Designing a nanobody against a Xanthomonadaceae RraB domain protein

The target is a protein from Xanthomonadaceae that contains a regulator of ribonuclease activity B domain; the sequence used may be just one domain of it. The site spans a helix near its N-terminus, neighbouring strands and adjoining loops.

Target sequence: MNSLEDIRALFADLREQTDWNVDGPLTWGYYFTDTSRERLKPLADHLAANGYRFVELYATEDNKRYFLHMERIERLRPETLFNRNQQMEALAAEFGVETFDGIDVEGPPG

Starting nanobody, 114 residues: QVQLVESGGGLVQVGGSLRLSCVVSGSLFNVLSVGWYRQAPGKRREMVADIWLGGSTDYAGSVKGRFTISRDNAKKTSYLQMNNVKPEDTGVYYCRLGSRFSYWGQGTQVTVSS

In silico complex, binder last:
């Protein structure tokens, strides 16, 4: 998915372009995609039981694919986010979910 | 500093093709989703297509089968290939990087003439 160098650059860009305390807690989002809502729901339940918040499970406009959006407020470093992304890819595979589609980030919870 | 620069807009005949490009400065392109939106005069800006880092896509029903979104992470560029264009495709096309915290380009005009 992302290289460690790309993630390091993300943190640098966030420091330059926001007034966030990038070294502190941020709201990190994680997206998973599958053609089956039924495969995504067990993954969502697993993540919710492990400290992630369910944000949304929504369909593409043609109703042929679904996106699961989970999030967690936490402090991450480039290295720990890199490892987190690999863990998310492995978790998707474990649950038979087609794709871990990447991340999102928002500023500190407010 | 993240900047998004759209290009490739212009005049195109009904049924023709046009390819839009969005070049993004900075490494956020390699982390975030990319989307294309459009706004016709007097209307709200609407989603046209999104592409996620893992390759999943979403298209507005009005463009599905005619438009294709893609991304080239090495060039930090997203493309919107517009085929079989219709008069209703006329508008300003904007590139978006990210979703909840997002960045926008300045837009490029597409005008479909009959």
């Amino acid at each position: 998915m992302n290289s460690l160098e790309d993630i390091r650059a993300l943190f640098a860009d966030l420091r330059e372009q926001t007034d966030w305390n990038v070294d502190g807690p941020l709201t990190w989002g994680y997206y998973f995609t599958d053609t089956s809502r039924e495969r995504l729901k067990p993954l969502a339940d697993h993540l919710a039981a492990n400290g992630y918040r369910f944000v949304e499970l929504y369909a593409t406009e043609d109703n042929k694919r679904y996106f699961l959006h989970m999030e967690r407020i936490e402090r991450l470093r480039p290295e720990t986010l890199f490892n987190r992304n690999q863990q998310m890819e492995a978790l998707a595979a474990e649950f038979g979910v087609e794709t871990f589609d990447g991340i999102d980030v928002e500023g500190p919870p407010g | 500093q993240v900047q998004l620069v759209e290009s490739g807009g212009g005049l195109v005949q009904v049924g023709g093709s046009l390819r839009l490009s969005c070049v993004v400065s900075g490494s956020l392109f390699n982390v975030l989703s990319v989307g294309w939106y459009r706004q016709a005069p007097g209307k709200r800006r609407e989603m046209v297509a999104d592409i996620w880092l893992g390759g999943s896509t979403d298209y507005a029903g009005s463009v599905k089968g005619r438009f294709t979104i893609s991304r080239d992470n090495a060039k930090k560029t997203s493309y919107l290939q517009m085929n079989n264009v219709k008069p209703e495709d006329t508008g300003v096309y904007y590139c978006r990087l990210g979703s909840r915290f997002s960045y926008w380009g300045q837009g490029t005009q597409v005008t479909v003439s009959s």

Structures and outcomes here are computed rather than measured, so every effect on binding is a prediction. Residues are numbered sequentially along each chain, without an antibody numbering scheme. Every replacement is in the binder, and each variant is compared with the parent sequence, meaning the best design so far.

1. Q: In CDR2, binder S56 lies against target T33 and F67 and hydrogen-bonds to target D101, while CDR3's F101 rests on target W20. What does S56A+F101P do? A: It is predicted to bind much worse, and the model finds no reliable placement. Alanine lacks the hydroxyl, and proline lacks both the aromatic ring and a backbone NH. Either change could be responsible.

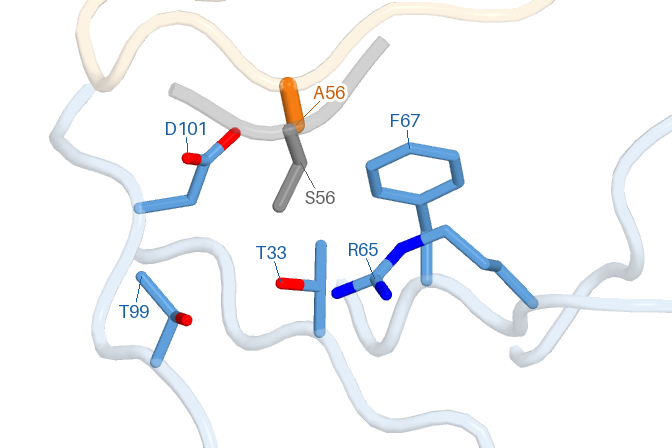
S56A near target T33, F67 and D101, with the old side chain gray, the new one orange and target residues blue. These views use one predicted model apiece and draw its polar contacts as dashes; only those that persist from model to model count as bonds in the text.

2. Q: Binder V31 in CDR1 sits against target L10 and I103. How does the smaller side chain of V31A fare? A: The modelled interface deteriorates, with no trustworthy pose to inspect. Alanine is probably too short to cover these nonpolar residues.

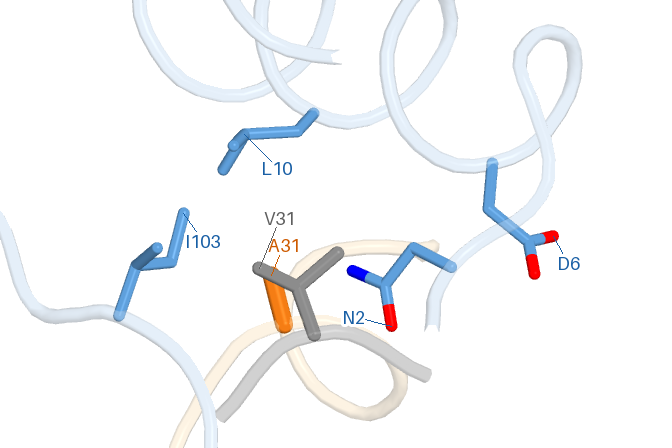
V31A beside target D6, L10 and I103.

3. Q: The backbone of binder G54 in CDR2 hydrogen-bonds to target D101. What follows from G54V? A: This variant is far less likely to bind, by the model, and its position on the target is uncertain. Glycine permits tight turns that branched valine resists, so the loop may lose the shape that presents its backbone to the aspartate.

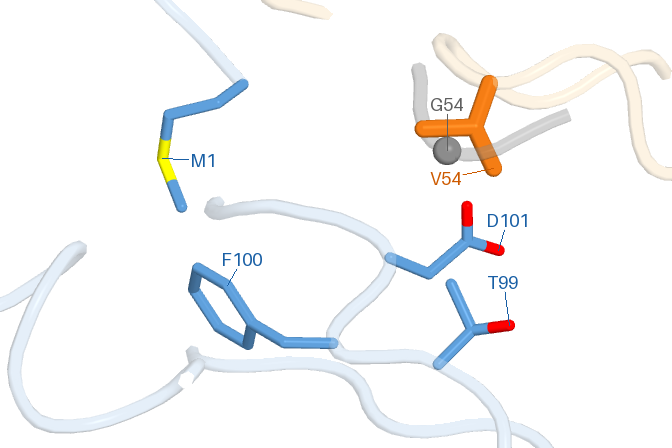
G54V with target M1, F100 and D101.

4. Q: Binder S33, at the end of CDR1, has no consistent contact with the target. What happens with S33P? A: It is predicted to bind much better and becomes the parent sequence. Proline only grazes target I103. Elsewhere, binder V31 reaches target D6, binder S56 bonds to target T33 and binder R100 settles against target D104, while binder S27 leaves target A9 and D13. Proline restricts the backbone, so it may help by holding the loop in a suitable shape.

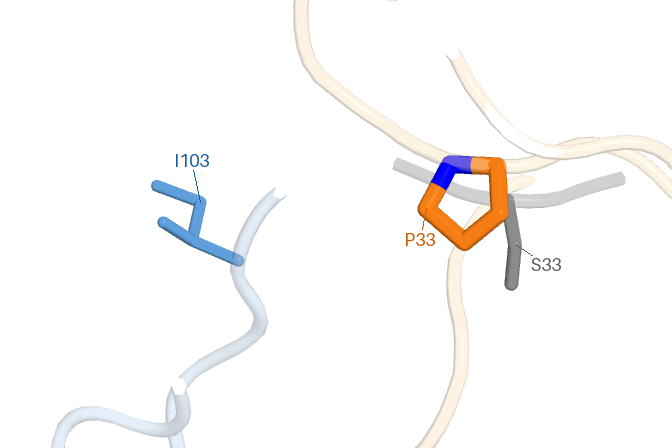
S33P next to target I103.

5. Q: Binder R100 in CDR3 forms salt bridges with target E71, D104 and E106. What is the effect of R100F? A: It is expected to reduce affinity sharply, and no dependable pose emerges. The likely cause is that a nonpolar ring cannot balance this cluster of negative charges.

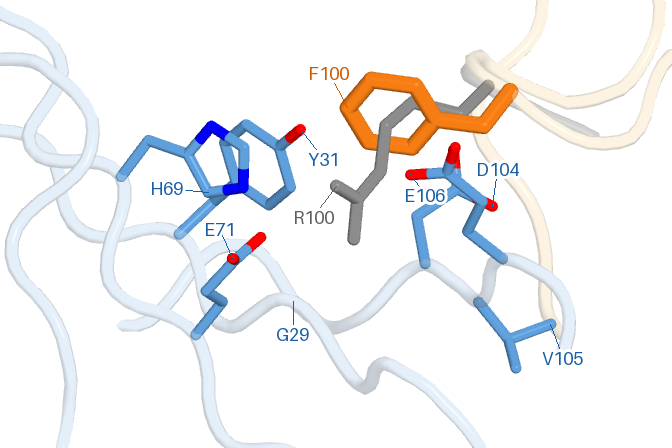
R100F among target H69, E71, D104 and E106.

6. Q: Binder S27 in CDR1 touches target D6. Binder Y103 in CDR3 lies on target D13 and Q17 and hydrogen-bonds to that aspartate. How does S27K+Y103N compare? A: It is a much poorer predicted binder. K27 meets target A9 and bonds to target D13 through a backbone hydrogen bond, but N103 has no lasting contact, and binder R100 loses its salt bridge to target D104. Losing the tyrosine's reach is a plausible cause, though the lysine may contribute.

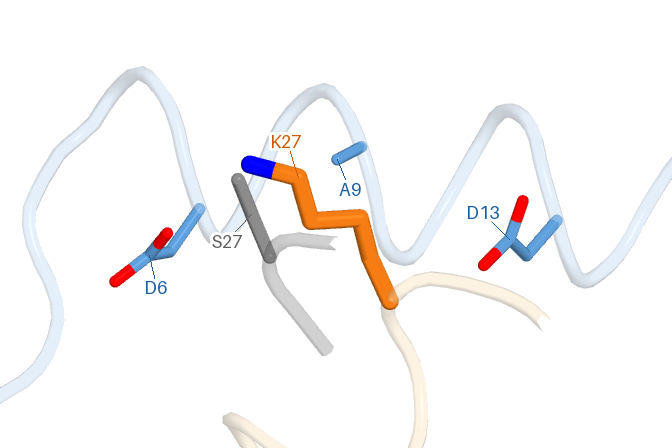
S27K with target D6, A9 and D13.

7. Q: Binder V31 now touches target D6 and L10, and W52 in CDR2 lies against target Y31, F67 and D101. What comes of V31T+W52F? A: The modelled interface deteriorates severely. T31 keeps target L10 but loses D6, while F52 retains the tryptophan's partners. Binder R100 loses its salt bridge to target D104, and binder F101 leaves target L14. Added polarity and a smaller ring could each weaken nonpolar packing; this pair cannot separate them.

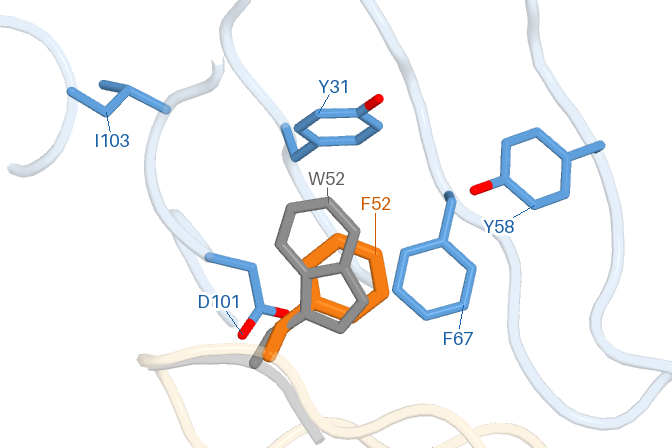
W52F facing target Y31, F67 and D101.

8. Q: Binder N30 in CDR1 makes a backbone hydrogen bond to target N2 and rests on target D6. What does a positive charge, N30K, do here? A: The variant is predicted to bind far worse. K30 keeps the backbone bond but loses target D6 and forms no salt bridge. CDR3 also gives up packing against target D104 and L14. A nearby acid evidently does not guarantee a partner for lysine, though the contacts leave the size of the loss unexplained.

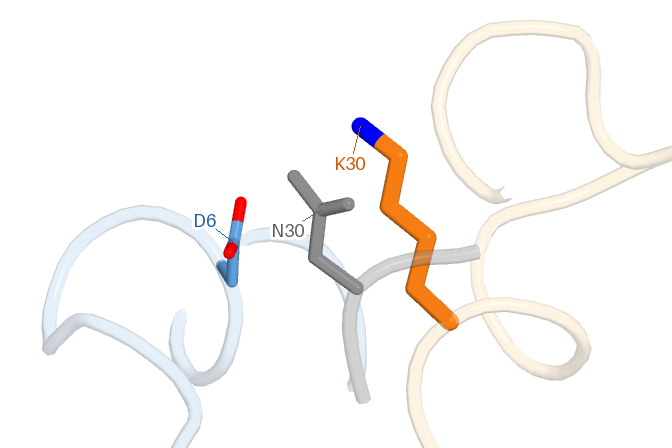
N30K near target D6.

9. Q: Binder L32 in CDR1 just brushes target I103. L53 in CDR2 touches target M1 and pairs backbone to backbone with target D101. What about L32F+L53V? A: The pair is expected to enhance affinity, and both replacements enter the parent sequence. F32 reaches target L10, while V53 keeps the leucine's contacts. Binder N30 gains a hydrogen bond to target D6 and binder G54 pairs with the backbone of target D101, although binder S56 loses its bond to target T33. Fuller nonpolar packing by the ring is a reasonable explanation, but neither replacement is tested alone.

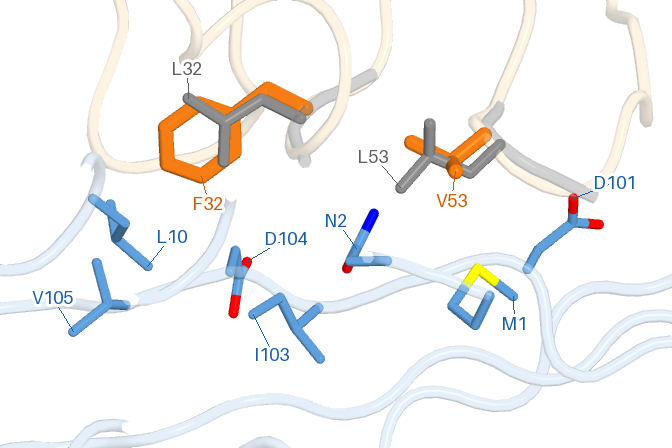
L53V and L32F with target M1, L10, D101 and I103.

10. Q: Binder L28 in CDR1 leans on target L10 and D13. Does L28M make a difference? A: Predicted binding is essentially unchanged, so leucine stays. Methionine keeps both partners and adds target L14, but binder F101 loses that same residue and binder Y103 loses its bond to target D13. The gains and losses may simply cancel.

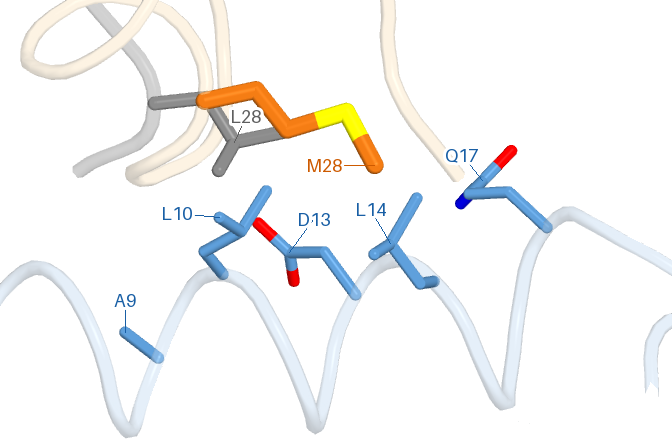
L28M alongside target L10, D13 and L14.

11. Q: Binder D58 in CDR2 touches target T60 and hydrogen-bonds to the backbone of target E61. How does D58Q fare? A: The modelled interface improves, and Q58 is carried forward. Glutamine gives up that hydrogen bond but lies against both target T60 and F67; binder N30 meanwhile loses target D6. The longer side chain probably packs better, and removing a negative charge near target E61 and D62 may ease repulsion.

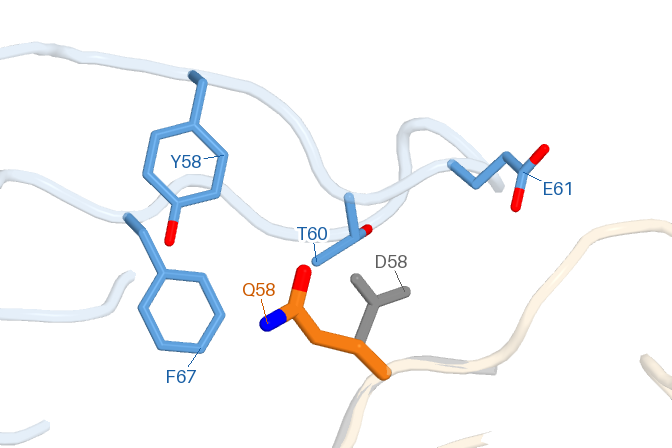
D58Q near target T60, E61 and F67.

12. Q: Binder Y59 in CDR2 scarcely meets target E61, and binder Y103 hydrogen-bonds to target D13. What is the result of Y59M+Y103Q? A: The variant is less likely to bind, by the model. M59 remains marginal, and Q103 bonds to target Q17 instead. Binder L28 loses target A9, and binder G61 loses its bond to target E61. Glutamine may be an incomplete substitute for the aromatic ring, but the methionine could share the blame.

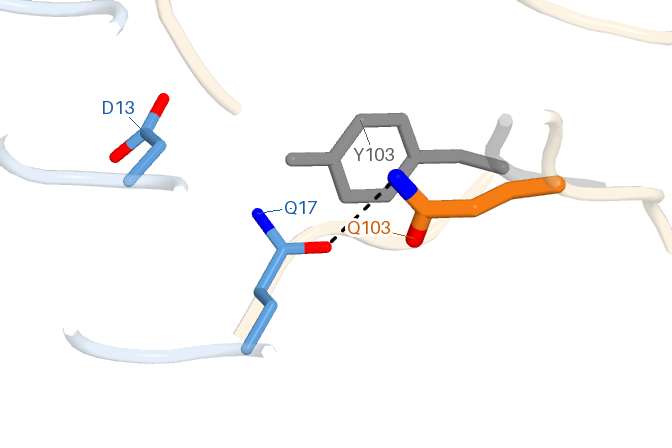
Y103Q with target D13 and Q17.

13. Q: Binder W52 still lies against target Y31, F67 and D101. What does W52F do by itself? A: It is a poorer predicted binder. Phenylalanine touches the same residues, yet binder S56 loses its backbone bond to target D101 while gaining target F67, and binder R100 no longer packs against target D104. Tryptophan's broader ring probably fills this space better and supports its neighbours. It may therefore account for part of the loss in variant 7.

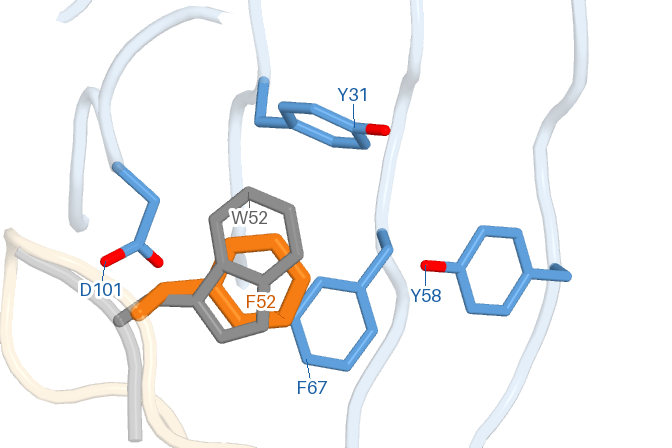
W52F on its own, with target Y31, Y58, F67 and D101.

14. Q: In this parent sequence, binder V31 touches target D6 and I103. What about the larger side chain of V31I? A: The model expects about the same affinity, and valine is retained. Isoleucine adds contacts with target N2, I7 and L10 without a net gain. Together with V31A, this suggests that valine already supplies enough nonpolar bulk.

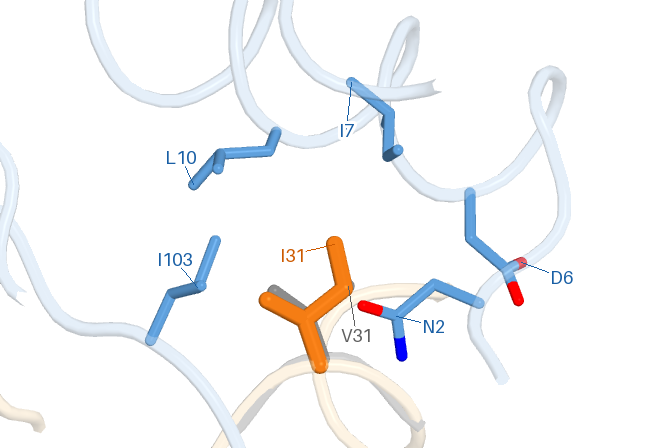
V31I among target N2, D6, I7, L10 and I103.

15. Q: Binder Y103 still hydrogen-bonds to target D13. What happens with Y103D alone? A: It is expected to reduce affinity greatly. The aspartate makes no stable contact, and binder R100 loses its salt bridge to target E71. A short, negative side chain probably cannot reach the helix and may be repelled by target D13. Every variant lacking this tyrosine has fared worse, but only this one isolates the position.

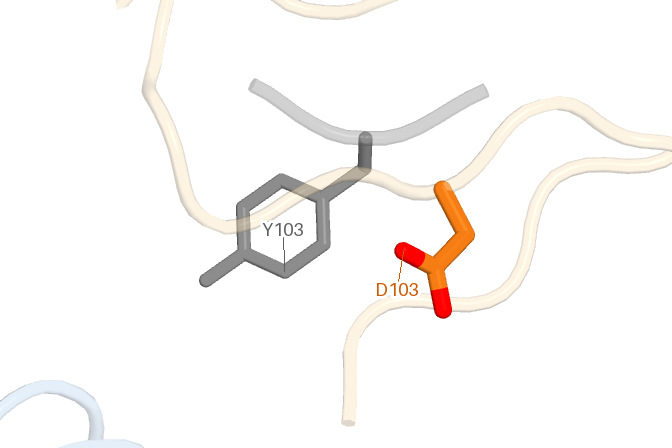
Y103D with the earlier binder overlaid on the new pose, where no target residue is near enough to be drawn.

16. Q: Binder G55 in CDR2 makes a backbone hydrogen bond to target D101. How does G55E compare? A: The modelled interface is neither better nor worse, and glycine stays. The backbone bond survives and glutamate adds no contact, presumably because it points away from the target. Neighbouring glycines need not be equally sensitive.

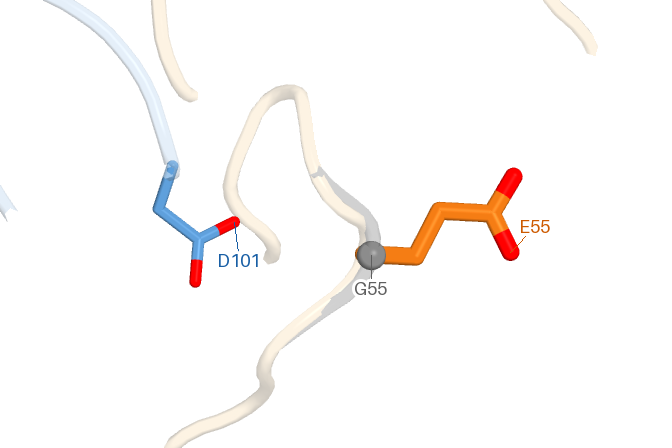
G55E next to target D101.

17. Q: Binder L28 lies against target A9, L10 and D13. What follows when L28G removes its side chain? A: The variant is predicted to bind better and becomes the parent sequence. Glycine hardly reaches target L10, but the binder's N-terminus gains contacts: Q1 with target D13 and Q17, and V2 with target D13. This outweighs, apparently, the loss of binder R100's salt bridge to target E106 and binder Y103's bond to target D13. Leucine and methionine may both take up room that the N-terminus can use to approach the helix.

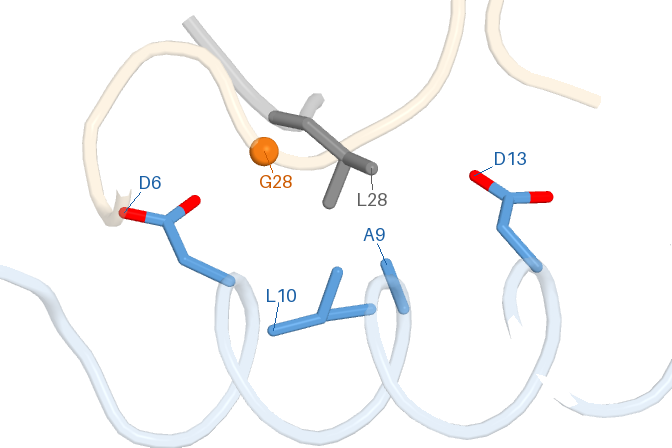
L28G with target A9, L10 and D13.

18. Q: Binder R100 now rests on target H69 and D104 and forms a salt bridge with target E71. What does R100H do? A: The modelled interface deteriorates, so arginine stays. Histidine hydrogen-bonds to target D104 and touches E106, but the salt bridge is gone, as is binder F101's backbone bond to target E106. Shorter and mostly neutral, histidine probably compensates the acidic patch only in part.

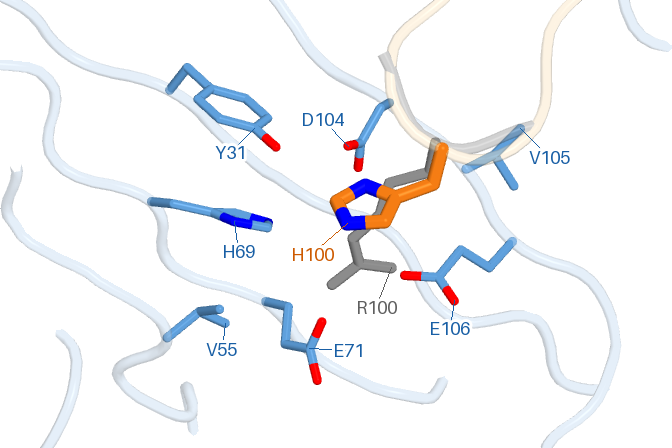
R100H among target H69, E71, D104 and E106.

The best design overall is variant 17, carrying L28G+L32F+S33P+L53V+D58Q. It is predicted to bind far better than the starting nanobody, and its interface is modelled with confidence.

Final sequence: QVQLVESGGGLVQVGGSLRLSCVVSGSGFNVFPVGWYRQAPGKRREMVADIWVGGSTQYAGSVKGRFTISRDNAKKTSYLQMNNVKPEDTGVYYCRLGSRFSYWGQGTQVTVSS

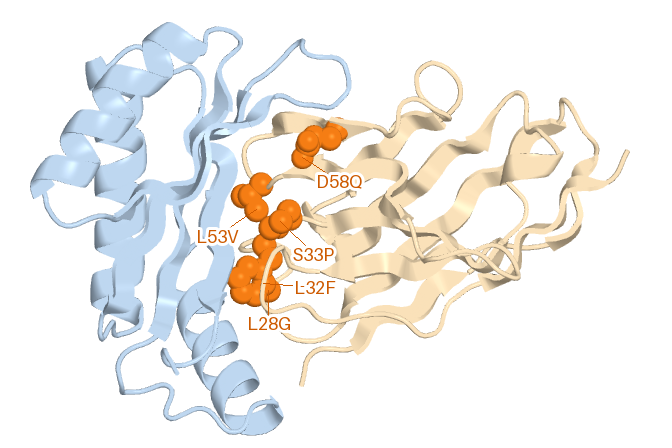
The final complex, with the target pale blue, the binder pale orange and the side chains that differ from the start as orange spheres.

What does this target want from a binder? The predictions favor a long, positive side chain at binder position 100, facing the acidic patch of target E71, D104 and E106. They favor tryptophan at binder position 52 against target Y31 and F67, followed by a turn that keeps G54 and S56 and offers hydrogen bonds to target D101. Neutral glutamine is preferred to aspartate at binder position 58.

Over target L10 and I103, the models favor nonpolar cover: valine or isoleucine at binder position 31 and probably phenylalanine at 32, with proline at 33 and glycine at 28 apparently helping the fit. Further along the helix, they favor tyrosine at binder position 103, which ends up against target Q17. Binder F101 covers target L14, T18 and W20, though its contribution is never isolated.

The predictions argue against removing the charge at binder position 100, shrinking 31 or 52, or introducing valine at 54, lysine at 30 or aspartate at 103. Extra contacts alone, as with L28M and V31I, bring no predicted gain.